Our target is a pentapeptide repeat-containing protein from Nitrospinota, or possibly one domain of it.

Here is its sequence: MSNTDSRTSKENSPSAAELKTILFKHKTWLETNGRDGEQANLKDCHLKGAVLLGADLRKANLEGAYLYGAYLKNANLENSNLRGANLRGANLRWTNLKNADMKNANLIRADFMQAEIKNTSLEGANLKMAEGLTPEQLASAHTDEKTILPA

And here is the minibinder we start from: SRERRRRRRGREAFDEIVEAMPPRDRRRFERALRESGGDPDNLIAVANALAEVYPNDDEEFDKYNRIVNKYMNA

Computed backbone of the complex, before any changes:
Amino acid sequence: MSNTDSRTSKENSPSAAELKTILFKHKTWLETNGRDGEQANLKDCHLKGAVLLGADLRKANLEGAYLYGAYLKNANLENSNLRGANLRGANLRWTNLKNADMKNANLIRADFMQAEIKNTSLEGANLKMAEGLTPEQLASAHTDEKTILPA
Amino acid sequence: SRERRRRRRGREAFDEIVEAMPPRDRRRFERALRESGGDPDNLIAVANALAEVYPNDDEEFDKYNRIVNKYMNA
Repeated sequence: MSNTDSRTSKENSPSAAELKTILFKHKTWLETNGRDGEQANLKDCHLKGAVLLGADLRKANLEGAYLYGAYLKNANLENSNLRGANLRGANLRWTNLKNADMKNANLIRADFMQAEIKNTSLEGANLKMAEGLTPEQLASAHTDEKTILPA
Repeated sequence: SRERRRRRRGREAFDEIVEAMPPRDRRRFERALRESGGDPDNLIAVANALAEVYPNDDEEFDKYNRIVNKYMNA
């Protein structure tokens, strides 16, 4: 499929304004333990280059999201679902990824400088050329034989 | 101040991107900023506009995304 927009076949591509509304409802959902607001559902969304600096994305559903080159510096992704997400080249500096599920995520060239990845699920993830990960951080995460470690 | 530093970085990123872009892409980039109401001194607005110019061209997007990150991480 070309880069022409199609309502029926491609991707949910929220505007910056729509994304702001999603995150506002999500914050309410977190603050009220689900009694109000709405959990962020960005599954399979087209978020290339999305600006999510400092966003509170705890427990958000980002499964399969296209986050190529997204700006997630300082975001809180604790307990989030990032299974199969494409985070190639994403700026993950200073993120909290504790207990996040990143199984089978594409993390090629992602920047993890000062990110927290304790108990992050990285089974099957591709970390080729990822930056800023120490052996101690990787030891604190869950990897398997399919995980491609930083070169 | 933080705000002055952030505006300087946005302005510098904008200038560097515009310098590197071919004229057709430059016009699209400036249009994207204008139509969103974005300030070229605002690094966030610059980043948002860049994503609109290259929604599906990853190789071309990478050229300028590196510039945004250079100033975002400075």

Every structure and every verdict on binding that follows comes from computation, and none from measurement.

The first trial is F61A, in the binder's fourth helix, and this mutant is predicted to bind far less avidly than the starting design. Phe61 rests against the target's Lys48, Gly49 and Tyr68. With alanine, the binder has no reliable placement, probably because a methyl group cannot cover that surface. The starting design remains our reference, the best so far.

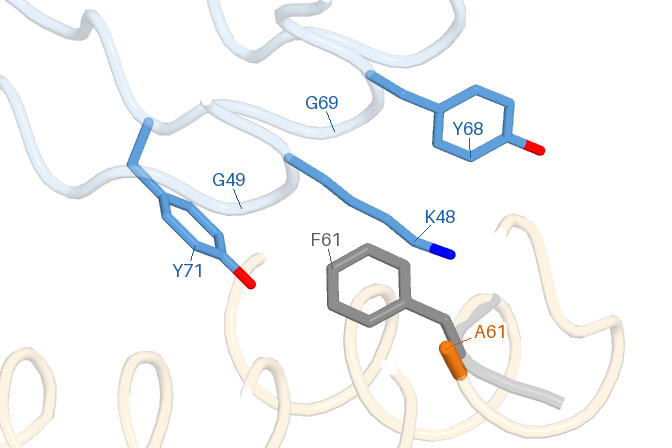
F61A overlaid on the earlier pose near target Lys48, Gly49 and Tyr68, with the old side chain gray, the new one orange and the target's residues blue. Throughout, dashed lines are the polar contacts of just the one model drawn; a bond that most other predictions lack is treated as absent in the text.

Next comes N48E, in the third helix, and the modelled interface is more stable. Asparagine and glutamate both just graze the target's Ala16 and Val51, so the contacts don't tell us why. This becomes the reference.

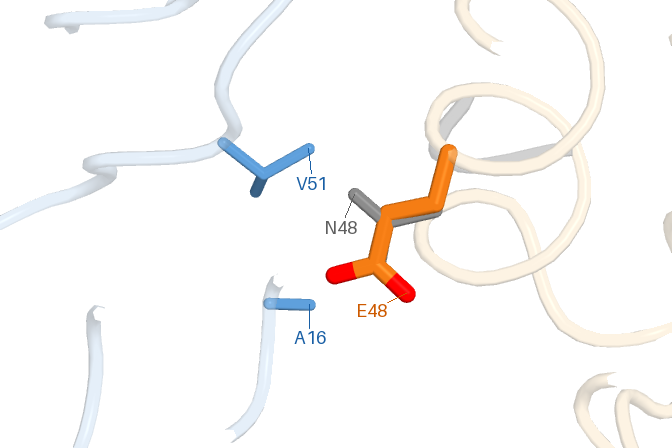
N48E beside target Ala16 and Val51.

With N56Q, in the loop between those helices, the binder underperforms the reference in prediction. Either amide only brushes the target's Lys48, and the binder's Asp62 even picks up a salt bridge to the target's Arg109. The loss goes unexplained, and we keep Asn56.

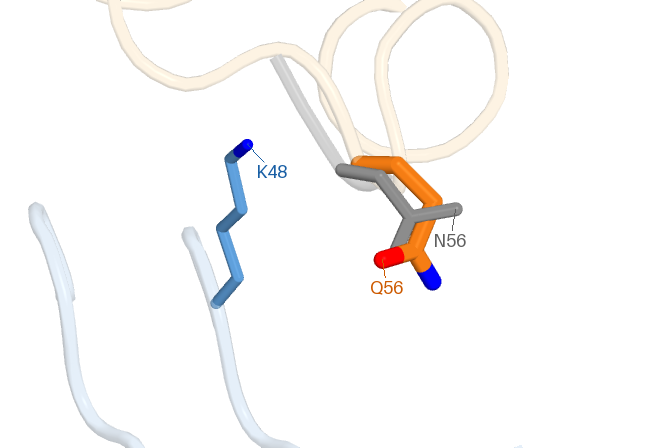
N56Q beside target Lys48.

With N65M in the fourth helix, the binder is expected to bind far worse. Asn65 lies against the target's Tyr71 and hydrogen-bonds to it, whereas the mutant never settles into a credible pose. Methionine is longer and lacks the amide, and either difference could matter. Asn65 stays.

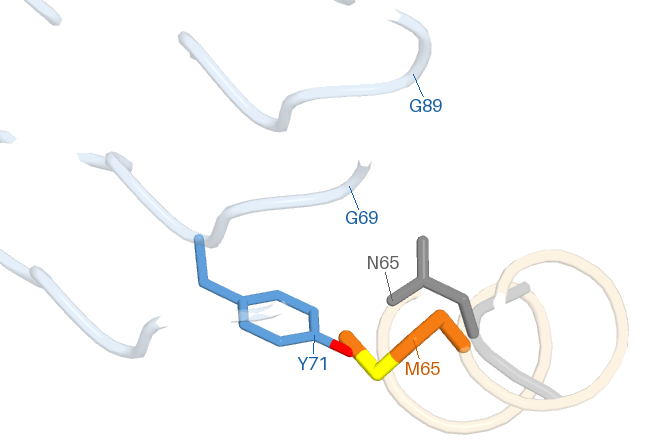
N65M overlaid on the earlier pose, with target Gly69, Tyr71 and Gly89.

One turn along, it would seem that N69A leaves predicted affinity much lower. The binder's Asn69 touches the target's Tyr71 and hydrogen-bonds to its Asn91. Alanine cannot make that side-chain bond and offers less surface, which may be why no trustworthy pose emerges. We discard it.

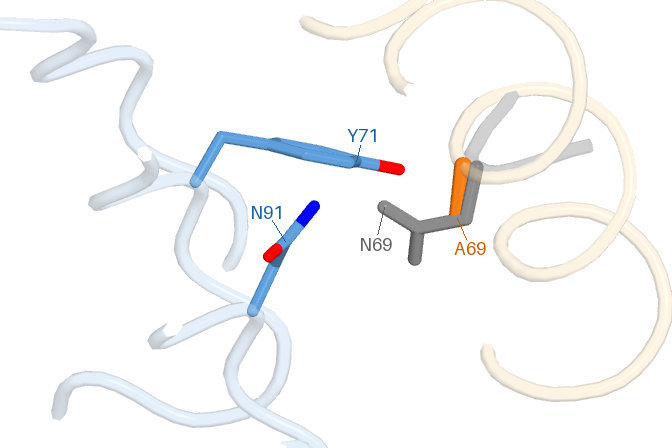
N69A with target Tyr71 and Asn91.

Another turn along, N73Y is a large predicted loss for binding. The binder's Asn73 also hydrogen-bonds to the target's Asn91, while leaning on its Arg93. With tyrosine the placement becomes uncertain, plausibly because a long ring cannot stand in for a short amide. The reference is unchanged.

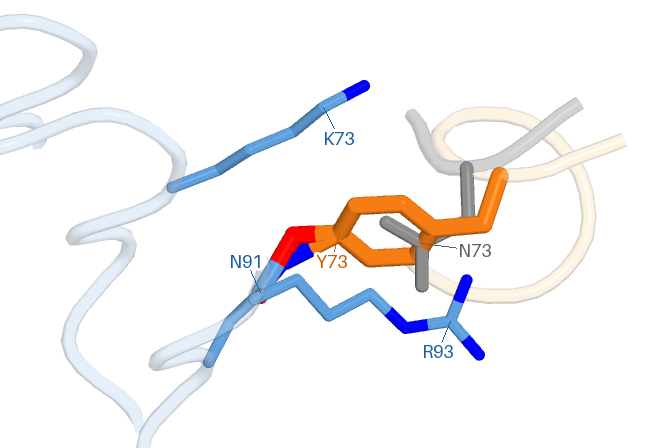
N73Y with target Lys73, Asn91 and Arg93.

At the other end of that helix, the D58I mutant should, by prediction, bind far less avidly than the reference. Asp58 does three jobs on the target: a salt bridge to Lys48, a hydrogen bond to Tyr66 and packing against Tyr68. Isoleucine can offer neither polar interaction, a likely reason the model finds no convincing pose. We keep the aspartate.

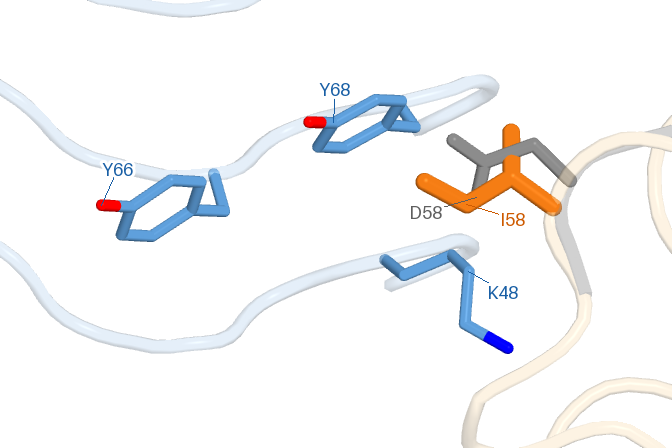
D58I with target Lys48, Tyr66 and Tyr68.

After A51P, in the third helix, the computed interface is more stable. The binder's Ala51 hardly reaches the target's Lys48 and Gly49, but proline sits against both. The binder's Glu48 also settles onto the target's Val51, and its Asp62 pairs with the target's Arg109. Proline usually disturbs a helix, yet here its ring seems to improve the fit. This is our new reference.

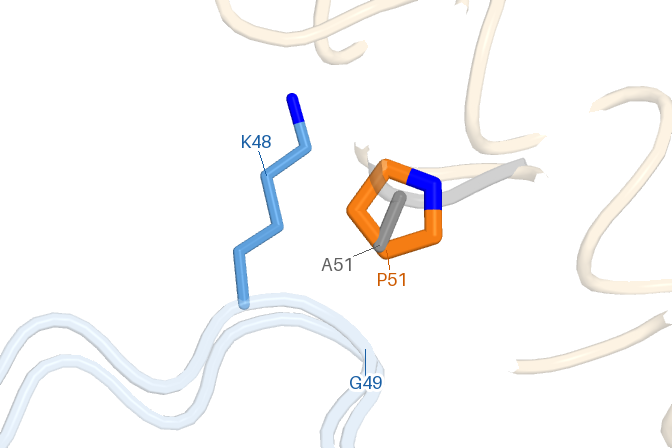
A51P with target Lys48 and Gly49.

The binder bearing I44V, earlier in that helix, is predicted to perform much like the reference. Both side chains contact the target's Val51, so isoleucine's extra carbon appears dispensable. With nothing gained, Ile44 stays.

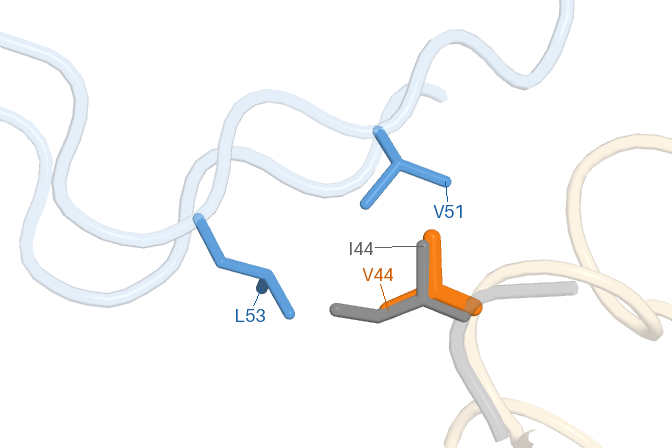
I44V with target Val51 and Leu53.

With N73Q in place, the model has the binder binding far worse. Glutamine still leans on the target's Arg93, but hydrogen-bonds to its Asp111 instead of its Asn91. The binder's Pro51 also loses the target's Gly49, and its Asp62 loses a hydrogen bond to the target's Tyr68. One extra methylene apparently puts the amide out of register, and we drop it.

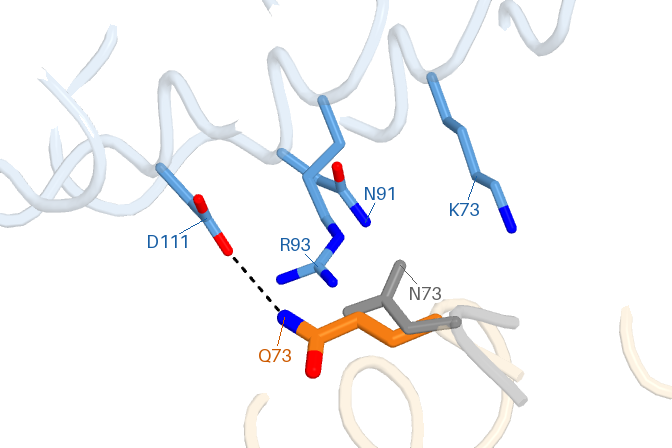
N73Q with target Asn91, Arg93 and Asp111.

Trying N73Y again, now alongside Pro51, it would seem to leave predicted affinity far lower. This time we have a pose to inspect: tyrosine keeps the contact with the target's Arg93 but makes no hydrogen bond to its Asn91. Glutamine loses that same bond, which suggests it matters. Asn73 stays.

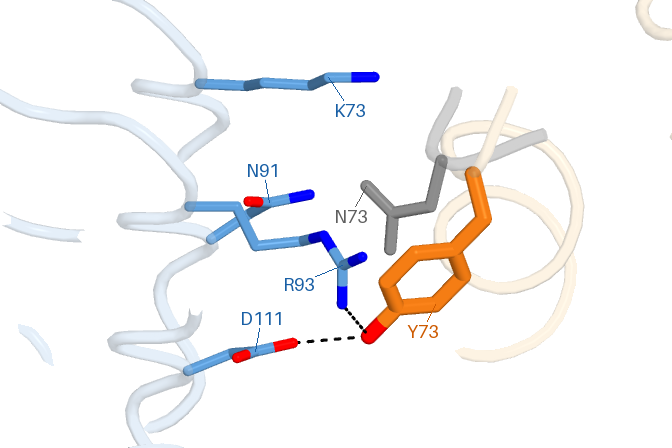
N73Y with target Lys73, Asn91, Arg93 and Asp111.

N69Y is a predicted loss for binding. Tyrosine spreads over the target's Tyr71, Asn91 and Asp111, hydrogen-bonding to Asp111 and, through backbone, to Tyr71. The binder's Asp58 and Asn65 gain contacts too. But the hydrogen bond to Asn91 goes, and the binder's Ala47, Asp62 and Met72 give up interactions with the target's Tyr71, Tyr68 and Leu53, respectively. The new contacts apparently don't repay those losses, so we keep asparagine.

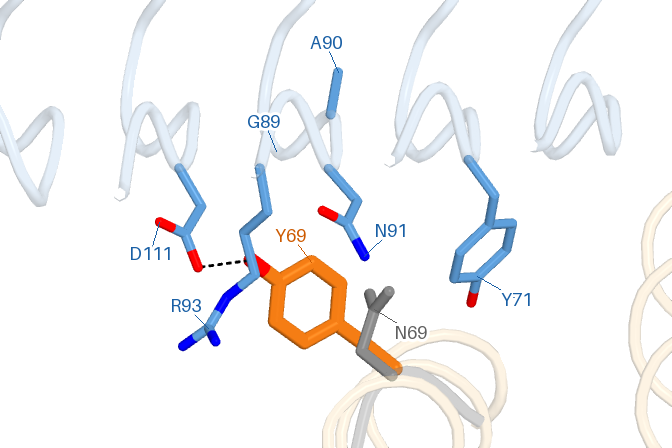
N69Y with target Tyr71, Asn91 and Asp111.

The M72W mutant, near the end of the fourth helix, is expected to bind far less avidly than the reference. Like methionine, tryptophan packs against the target's Leu53 and Tyr71 and makes a backbone hydrogen bond to its Lys73. The indole may be too bulky, though the unchanged contacts don't show that. We set it aside.

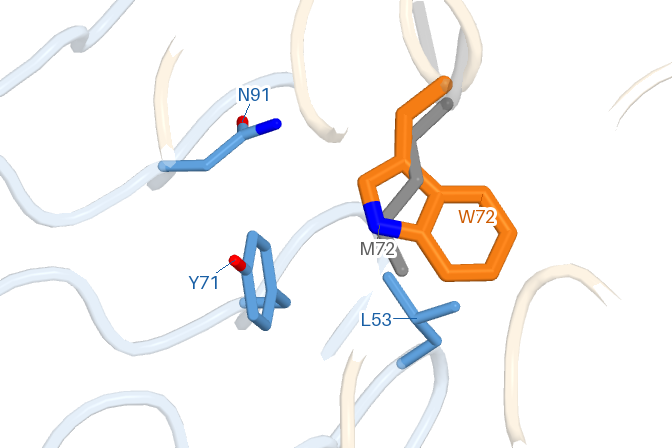
M72W with target Leu53, Tyr71 and Asn91.

After R6A, in the first helix, the modelled interface is about as stable as before. Neither residue makes lasting contact with the target, which probably explains the indifference. We retain Arg6.

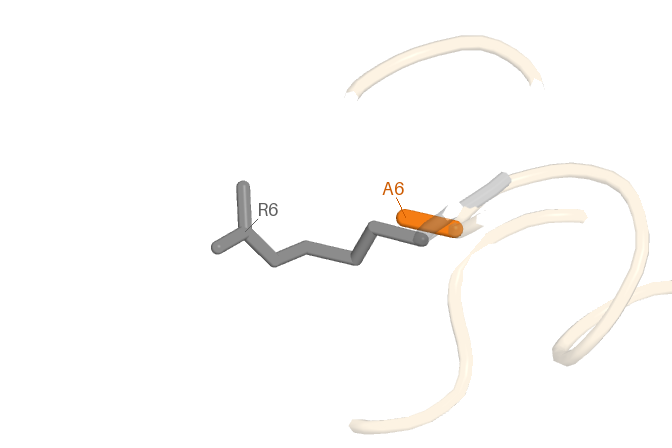
R6A, with no target residue close enough to draw.

The binder bearing M72I outperforms the reference in prediction. Its partners on the target are the same: Leu53 and Tyr71 for packing, Lys73 for the backbone hydrogen bond. Perhaps a compact, less flexible side chain suits this patch, which would also fit the tryptophan result, but the contacts alone can't say. We carry Ile72 forward.

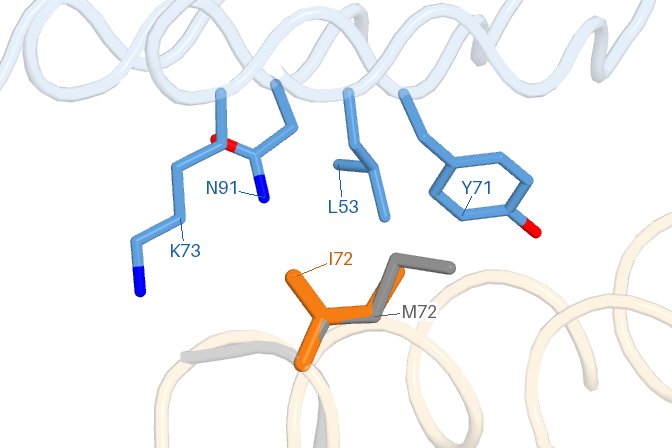
M72I with target Leu53, Tyr71 and Lys73.

With Y54F, P55K and F61Y together, the binder is predicted to bind better. At the end of the third helix, Phe54 keeps the backbone hydrogen bond to the target's Lys48. In the loop, Lys55 loses the one proline made and only skims that residue. Tyr61 still covers the target's Lys48 and Tyr68, though no longer its Gly49. These contacts don't explain the gain, and we can't credit any one mutation. All three enter the reference.

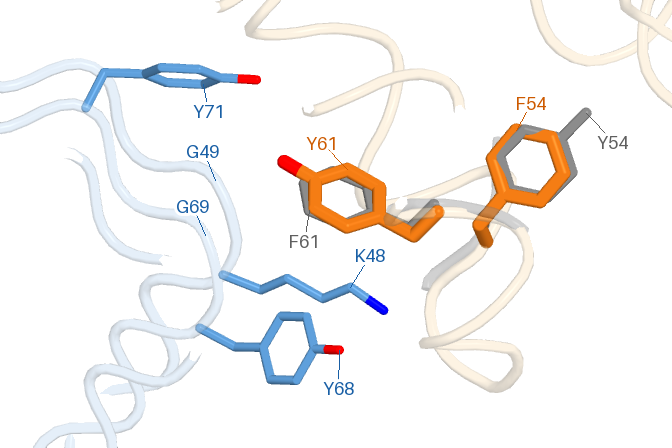
F61Y and Y54F with target Lys48, Gly49 and Tyr68.

It would seem that D57W, in the same loop, leaves computed affinity much lower. Asp57 only grazes the target's Lys48, and tryptophan finds no stable partner. The binder's Lys55 gains a backbone hydrogen bond to Lys48, but its Asp58 loses the bond to the target's Tyr66. Removing a negative charge near that lysine, or disturbing Asp58, may be the cost. We keep Asp57.

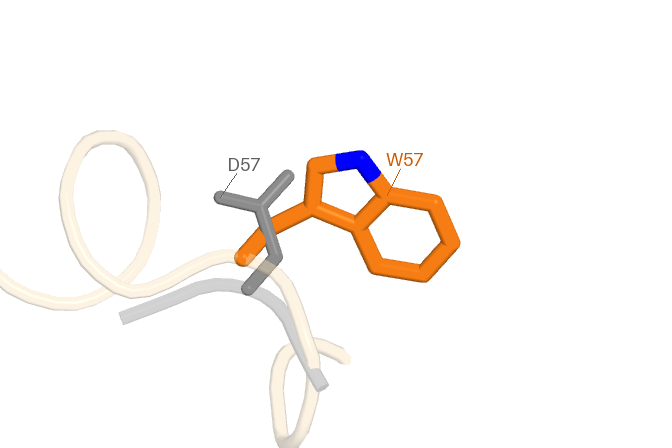
D57W, with no target residue close enough to draw.

So the best design carries N48E, A51P, Y54F, P55K, F61Y and M72I. It has a confidently modelled interface and is predicted to bind far better than the start.

Here is its sequence: SRERRRRRRGREAFDEIVEAMPPRDRRRFERALRESGGDPDNLIAVAEALPEVFKNDDEEYDKYNRIVNKYINA

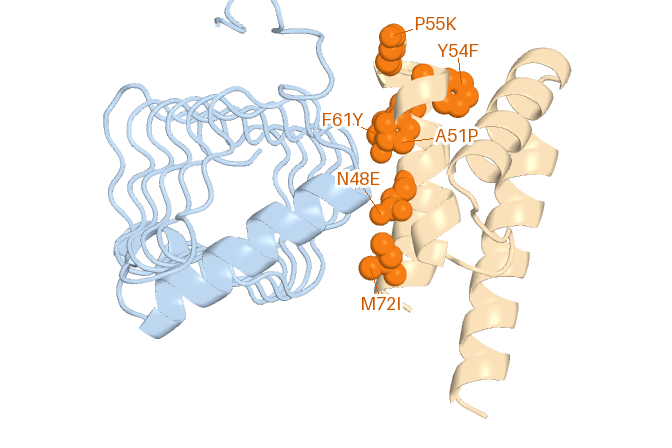
The final complex, with the target pale blue, the binder pale orange and side chains that differ from the start as orange spheres.

What does this target want? The predictions favor a binder whose fourth helix lays precise polar groups along the target's loops. They favor aspartate at binder position 58, facing the target's Lys48 and Tyr66, and an aromatic ring at 61, over its Lys48 and Tyr68. They favor asparagines at 65, 69 and 73, the first bonding to the target's Tyr71 and the other two to its Asn91. The binder's Asp62 reaches the target's Tyr68 and Arg109, and its Ala47 and Val68 rest on the target's Tyr71, though no trial tests those three.

Around that core, the predictions favor modest nonpolar side chains on the binder: isoleucine at 72 against the target's Leu53 and Tyr71, proline at 51 against its Lys48 and Gly49, and isoleucine or valine at 44 against its Val51. Glutamate is preferred at binder position 48, for reasons that remain unclear.

They argue against stripping the ring from binder position 61, replacing Asp58 or those three asparagines, lengthening Asn56, or putting tryptophan at 57 or 72. Here, a larger side chain with new contacts tends to be a poor trade for a short one with a well-placed hydrogen bond.